Nanobody mutants against a deazaflavin-dependent nitroreductase

The target was a bacterial deazaflavin-dependent oxidoreductase of the nitroreductase family. Its site was a patch of strands bordered by the N-terminus, loops and helices. All structures and binding effects here were computed, so however plausible they look, they are predictions and were never measured.

Target sequence: MFPLVLLRVRGRRSGELRIVPLVYYTDGDDVILVASSFGRAKHPAWYLNLVANPEVELTAGGVTGRYRAREVEGAERDRLFALARQNYAGYGNYEVMAGERRIPVLALRVA

Starting nanobody (VHH): EVQLVESGGGLVQAGGSLRLSCVASGITRNLEAAAWYRQPPGNERDWVATIFGKEVIYADSVKGRFTVSRDNAKNTLYLQMNSLEPEDTATYYCWDILRQIWGQGTLVTVSS

The predicted pose of the binder on its target:
């Protein structure tokens, strides 16, 4: 079963703390999040907030840590997305459904 | 097409109870990981509770008053809300964590 984190991120418009439960996976020291939004054309709000406010907290198993997010690009993005598909094949369908929107992949590392 | 539909909202007096439902359609598997959110008038959506496997995690503001349960046979998530307060007035949404989709919302109004 997919592991779950609570992402704690500031809203890009309000500045208010938003809590979003997300599935994640790991790659080396990075926590990987995929902004799939079921392949919809628009990015999910948590992604927009995370890009705007990349210093965040993640909570898993009752433990909270501080992380800094970066959006990955190019070959690294494609590799990480392929790994995400191994965990959940539906991501492949979402990318087809998204059309021109590339599904963002973010890597978060302990800050 | 996967859709989430909330229901059970309405007008209730302070101290009262309501049970909300979130029915998922268009999938063959249940809501394995899901959350309830609420959007008070004029505010952003606030996290209320998360169910993941057999675990449920609640926001501090609702602990002891709200209970999440799931009926896998009906592909339905429930939010039992007890001891309601006017501050619980909001549109309540369910969120599918894996698919990252929202339902349409159901309005709860708690009068004093």
């Amino acid at each position: 079963m997919f592991p779950l984190v609570l992402l704690r991120v500031r809203g890009r418009r309000s500045g208010e703390l938003r809590i979003v439960p997300l599935v994640y996976y790991t790659d080396g020291d990075d926590v990987i999040l995929v902004a799939s939004s079921f392949g919809r054309a628009k990015h999910p709000a948590w992604y927009l907030n995370l890009v705007a406010n990349p210093e965040v907290e993640l909570t898993a198993g009752g433990v909270t840590g501080r992380y800094r997010a970066r959006e990955v690009e190019g070959a690294e993005r494609d590799r990480l997305f392929a790994l995400a598909r191994q965990n959940y094949a539906g991501y492949g369908n979402y990318e087809v459904m998204a059309g021109e929107r590339r599904i963002p992949v973010l890597a978060l590392r302990v800050a | 097409e996967v859709q989430l539909v909330e229901s059970g909202g309405g007008l209730v007096q302070a101290g009262g109870s309501l049970r909300l439902s979130c029915v998922a359609s268009g999938i063959t598997r249940n809501l394995e990981a899901a959350a309830w959110y609420r959007q008070p008038p004029g505010n952003e959506r606030d996290w209320v509770a998360t169910i993941f496997g057999k675990e449920v995690i609640y926001a501090d503001s609702v602990k002891g008053r709200f209970t999440v349960s799931r009926d896998n046979a009906k592909n339905t998530l429930y939010l039992q809300m007890n001891s309601l307060e006017p501050e619980d007035t909001a549109t309540y949404y369910c969120w599918d964590i894996l698919r990252q989709i929202w339902g349409q919302g159901t309005l709860v109004t708690v009068s004093s």

Numbering runs sequentially along each chain and follows no antibody scheme. In the starting model, the binder's framework lay across target L6, R18, I19 and P21. CDR2 met target M1, L4 and P21, while CDR3 stretched from the strands to target F38, W46 and Y88. Mutations are always in the binder, and each mutant was built on and compared with the incumbent, the best design up to that point.

1. Q100→D in CDR3 was flagged for a large predicted affinity loss. The glutamine had hydrogen-bonded to the backbone of target V34 and to target W46, against which it also packed. The mutant had no reliable docked structure. Aspartate is shorter, charged and unable to donate a side-chain hydrogen bond, so it may have been a poor substitute in this pose.

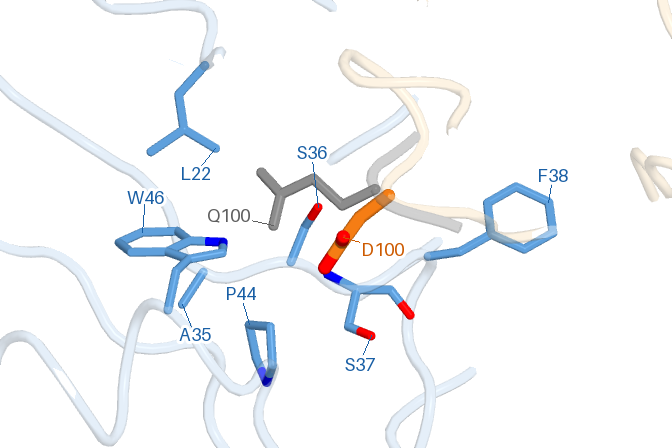
Q100→D overlaid on the earlier pose near target S36, S37 and W46, with the old side chain gray, the new one orange and target residues blue. Throughout, dashed lines are the polar contacts of just the one model drawn; a bond that most other predictions lack is treated as absent in the text.

2. The predicted outcome of A33→L in CDR1 with I97→F in CDR3 was a large loss of binding. Binder A33 had made no consistent contact, whereas I97 had rested on target L4, P21 and L22. The mutant could not be placed with confidence. Both side chains grew, so crowding was plausible, but the blame could not be divided.

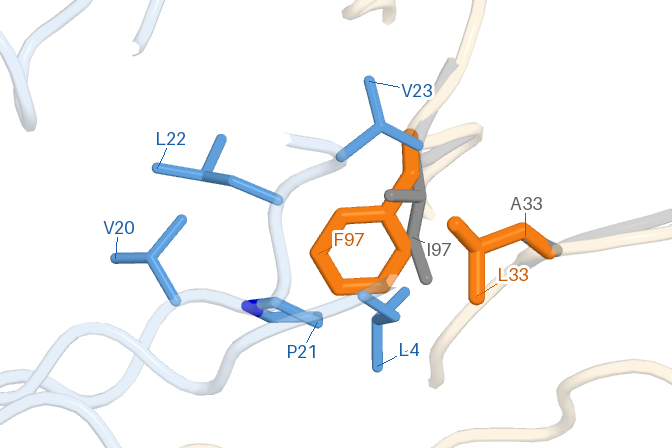
I97→F and A33→L overlaid on the earlier pose, with target L4, P21 and L22.

3. Modelled affinity following T50→Y in CDR2 turned out much lower. The small threonine had sat against target P21, and with tyrosine no dependable binding mode emerged. There was probably too little room for an aromatic ring where the binder lay flat on the strand.

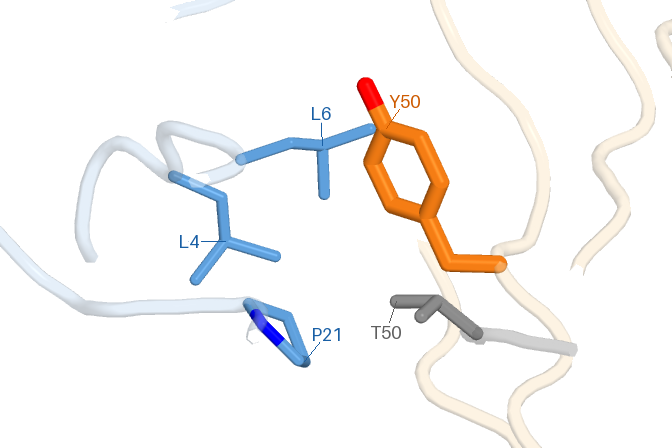
T50→Y with target L4, L6 and P21.

4. As a result of I97→L, predicted affinity decreased. Leucine still touched target P21 but let go of L4 and L22, and binder Y37 lost its hydrogen bond to the backbone of target I19. New packing of binder I57 on target L6 and binder R99 on target Y94 did not compensate. Since the side chains are isomers, isoleucine's branched shape seemed to matter beyond its hydrophobicity.

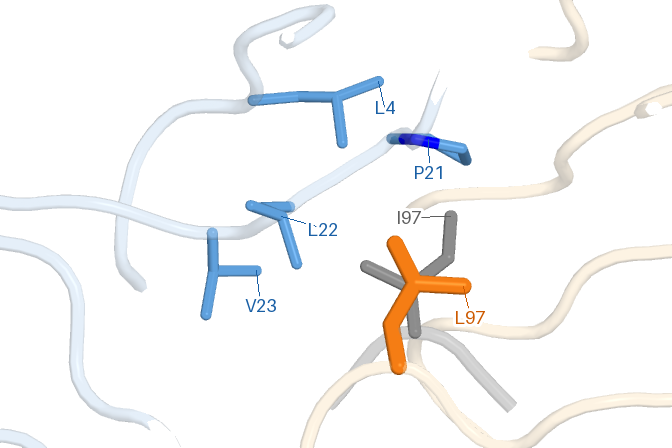
I97→L with target L4, P21, L22 and V23.

5. Once Q100→A was made, the computed interaction was severely undermined. Alanine could supply none of the glutamine's hydrogen bonds to target V34 and W46, and the mutant's position on the target was uncertain. Together with mutant 1, this suggested that the starting pose relied on the glutamine's reach and polar tip.

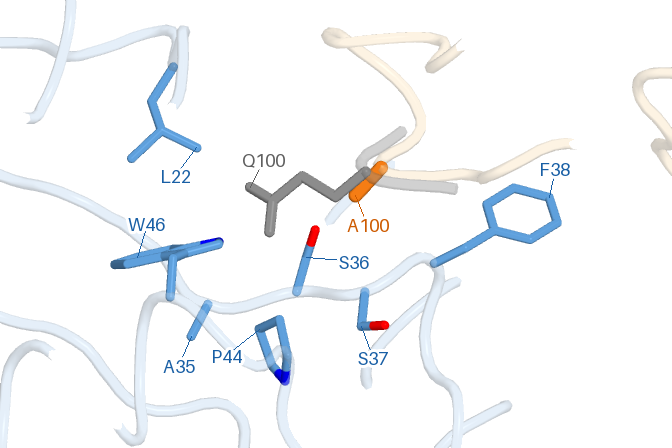
Q100→A overlaid on the earlier pose, with target S36, S37 and W46.

6. For V56→R in CDR2, the predicted binding outlook was positive. Neither valine nor arginine held a steady contact with the target, and the only change noted was that binder L98 stopped packing on target F2. The contacts did not explain the gain. This mutant became the incumbent, and R56 was carried forward.

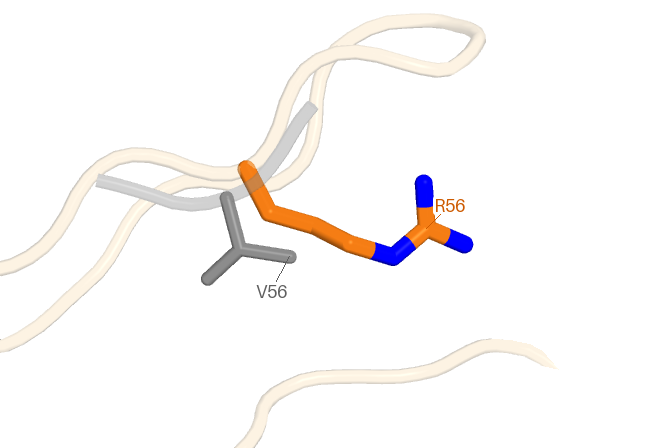
V56→R, with no target residue near enough to be drawn.

7. F52→M in CDR2 with I97→Y was flagged for a large predicted affinity loss. In the incumbent, binder F52 had covered target M1, P3 and L4, and I97 had fitted against target L4, P21 and L22. No trustworthy complex was obtained. An aromatic residue at 97 was shared with mutant 2, which made it a suspect, though neither mutant tested it alone.

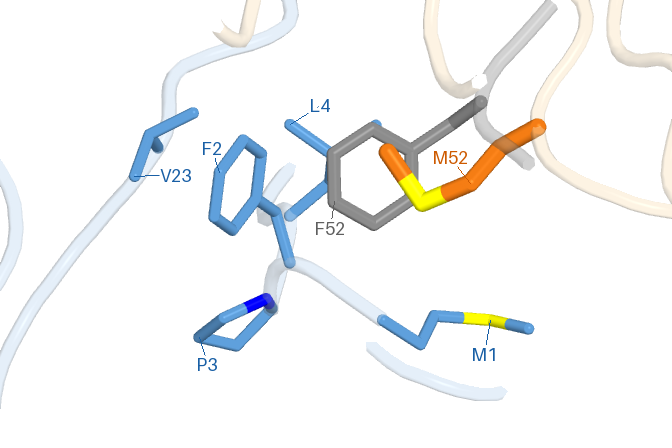
F52→M with target M1, F2, P3 and L4.

8. The expected outcome of E32→L in CDR1 with Q100→D was a large loss of binding. Binder E32 had packed on target M1, while Q100 had hydrogen-bonded to target W46 and the backbone of V34 and S36. The mutant found no convincing placement. The result resembled that of Q100→D alone, so it said little about E32→L.

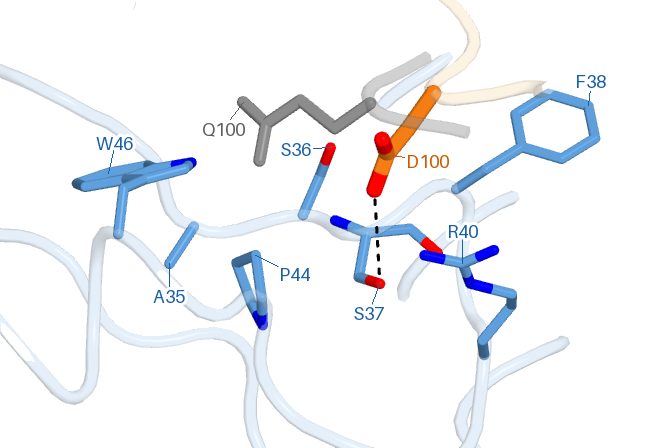
Q100→D with target S36, S37, R40 and W46.

9. Predicted affinity following A35→W, at the end of CDR1, turned out far lower. The alanine had only grazed target P21, and the tryptophan mutant did not dock reliably. That light contact probably marked a narrow gap, which an indole ring would overfill.

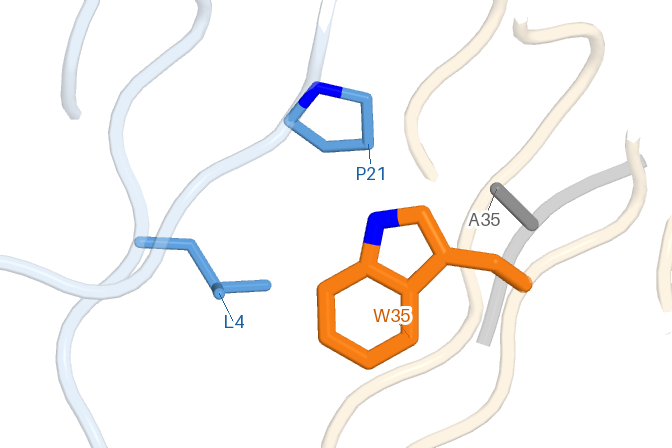
A35→W with target L4 and P21.

10. As a result of F52→A with Q100→D, predicted affinity increased. Alanine kept the contact with target L4 but gave up M1 and P3. Aspartate left the glutamine's partners, hydrogen-bonding to target S37 and packing on S37 and P44, while its backbone bonded to target R40. Elsewhere, binder T50 and I57 gained target L4, and binder E32 gained target F2. Binder I97 lost L4, and binder D46 lost its salt bridge to target R18.

Aspartate at 100 had fared badly in mutants 1 and 8, both of which retained F52. Removing that ring may have let the nanobody settle into a position where a short polar side chain suited the target loop. F52→A was never tested alone, so the gain belonged to the pair, and both mutations passed into the new incumbent.

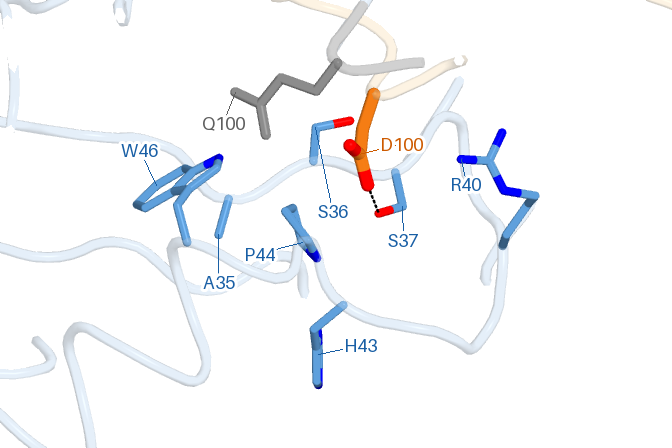
Q100→D with target S37, R40, P44 and W46.

11. Once R99→L was made in CDR3, the modelled interaction was essentially preserved. Arginine had packed on target F38 and Y94 and hydrogen-bonded to Y88 and Y94. Leucine kept the packing, dropped those bonds and added a backbone hydrogen bond to target R40. Nonpolar contact with the aromatic rings appeared sufficient. With no clear gain, the incumbent stayed.

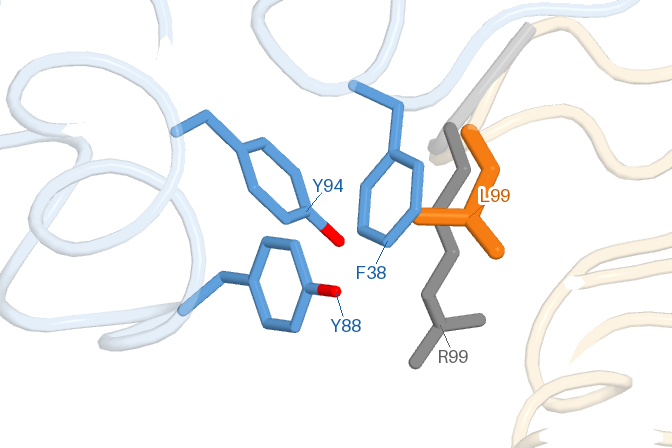
R99→L with target F38, Y88 and Y94.

12. For I57→L in CDR2 with R99→L, the predicted binding outlook was neutral. Leucine at 57 lay on target L4 and L6 just as isoleucine had, so this position seemed less particular about branching than 97. Leucine at 99 again packed on target F38 and Y94, this time without the bond to R40. Neither mutation was kept.

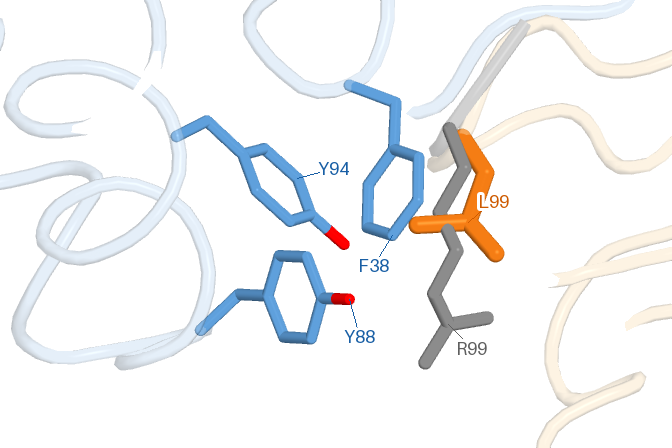
R99→L with target F38, Y88 and Y94.

13. R29→N in CDR1 was flagged as making little difference to predicted affinity. Neither side chain engaged the target consistently, which probably explained why removing the positive charge went unnoticed. The incumbent retained R29.

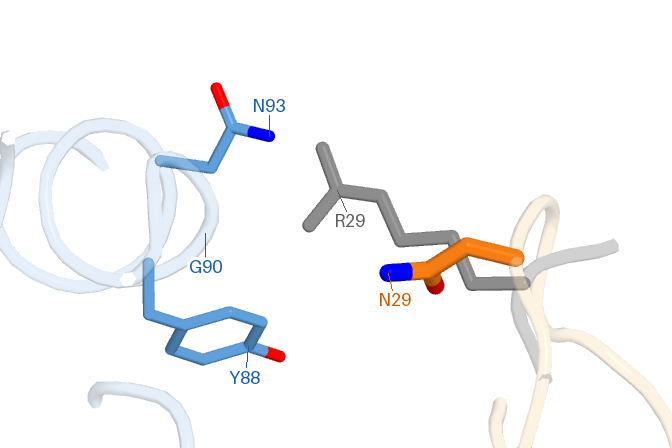
R29→N with target Y88, G90 and N93.

14. The computed outcome of L98→F with D100→F, both in CDR3, was a large loss of binding. Binder L98 had nestled among target F2, V23 and Y88, and D100 had hydrogen-bonded to target S37. The mutant yielded no credible pose. Phenylalanine added bulk at both positions and removed the polar side chain at 100, and either change could have been responsible.

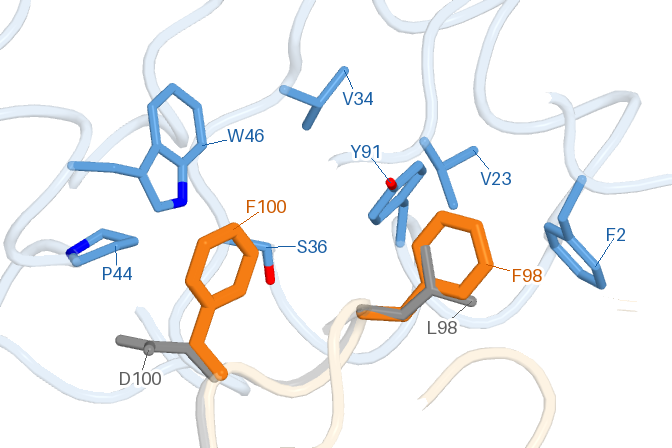
L98→F and D100→F overlaid on the earlier pose, with target F2, V23, P44 and W46.

15. Predicted affinity following E55→T in CDR2 with R99→L turned out about the same. Glutamate had packed on target L4, which the shorter threonine only brushed. Leucine at 99 made the same contacts as in mutant 11. The contact at 55 therefore seemed to contribute little, and the incumbent stood.

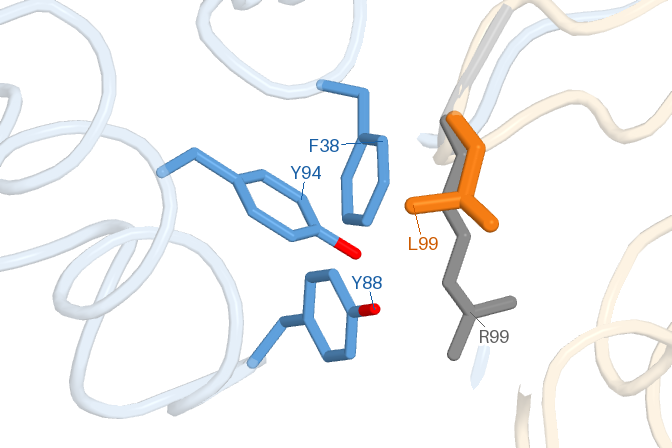
R99→L with target F38, Y88 and Y94.

16. After R29→Y, expected affinity held roughly level. Tyrosine, like arginine and asparagine, formed no lasting contact, even with the target's Y88 region nearby. Position 29 apparently lay outside the working interface, and the mutation was not adopted.

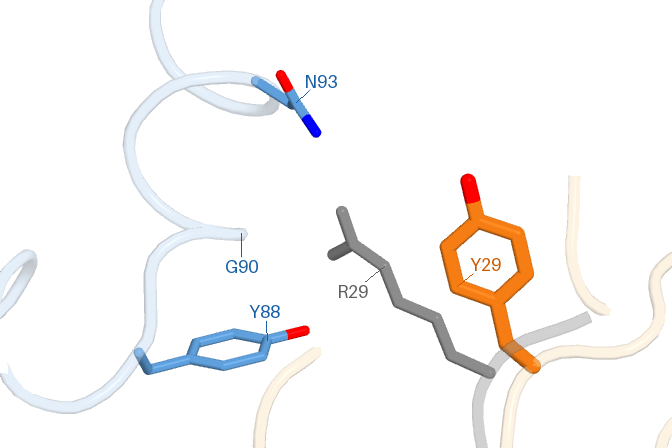
R29→Y with target Y88, G90 and N93.

17. Once A35→I and I57→L were made, the predicted interaction was greatly weakened. Binder A35 had lightly touched target P21, and I57 had packed on target L4 and L6. The mutant could not be docked with any certainty. I57→L had been tolerated in mutant 12, while enlarging A35 had been costly in mutant 9, so crowding at 35 was the likelier cause.

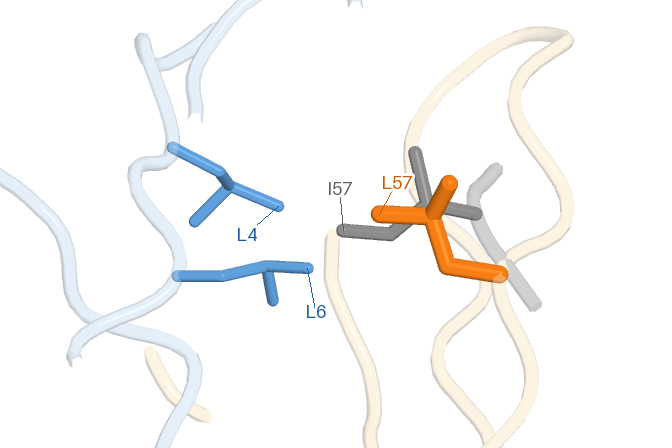
I57→L with target L4 and L6.

The best design overall was mutant 10, carrying F52→A, V56→R and Q100→D. It was predicted to bind far better than the starting nanobody, with a confidently modelled interface.

Final sequence: EVQLVESGGGLVQAGGSLRLSCVASGITRNLEAAAWYRQPPGNERDWVATIAGKERIYADSVKGRFTVSRDNAKNTLYLQMNSLEPEDTATYYCWDILRDIWGQGTLVTVSS

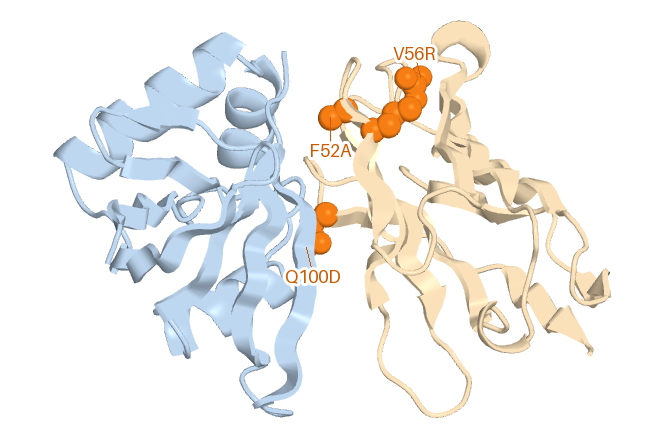
The final complex, with the target pale blue, the binder pale orange and the side chains that differ from the start as orange spheres.

The predictions favored a close, mostly nonpolar fit over the target's strands. Binder Y37, W47, T50, W95 and I97 surrounded target P21, with isoleucine preferred to leucine at 97 and small residues favored at 35 and 50. Target L4 and L6 accepted either isoleucine or leucine at binder 57, and binder L98 covered target F2, V23 and Y88. Binder position 99 appeared to need a side chain that could pack on target F38 and Y94, with arginine and leucine serving about equally.

Polar contacts lined this patch: binder Y37 bonded to the backbone of target I19, binder E44 paired with target R18, and binder 100 met the loop around target S37. The models favored a hydrogen-bonding residue at 100, either glutamine alongside F52 or, better, aspartate alongside A52. They also favored R56 for reasons the contacts left open, and were indifferent to the changes tried at 29. They argued against added bulk at 35 and 50, and against alanine at 100 or aspartate there with F52 still present. Aromatic residues at 97, 98 and 100 also looked best avoided, although each was tested only alongside another mutation.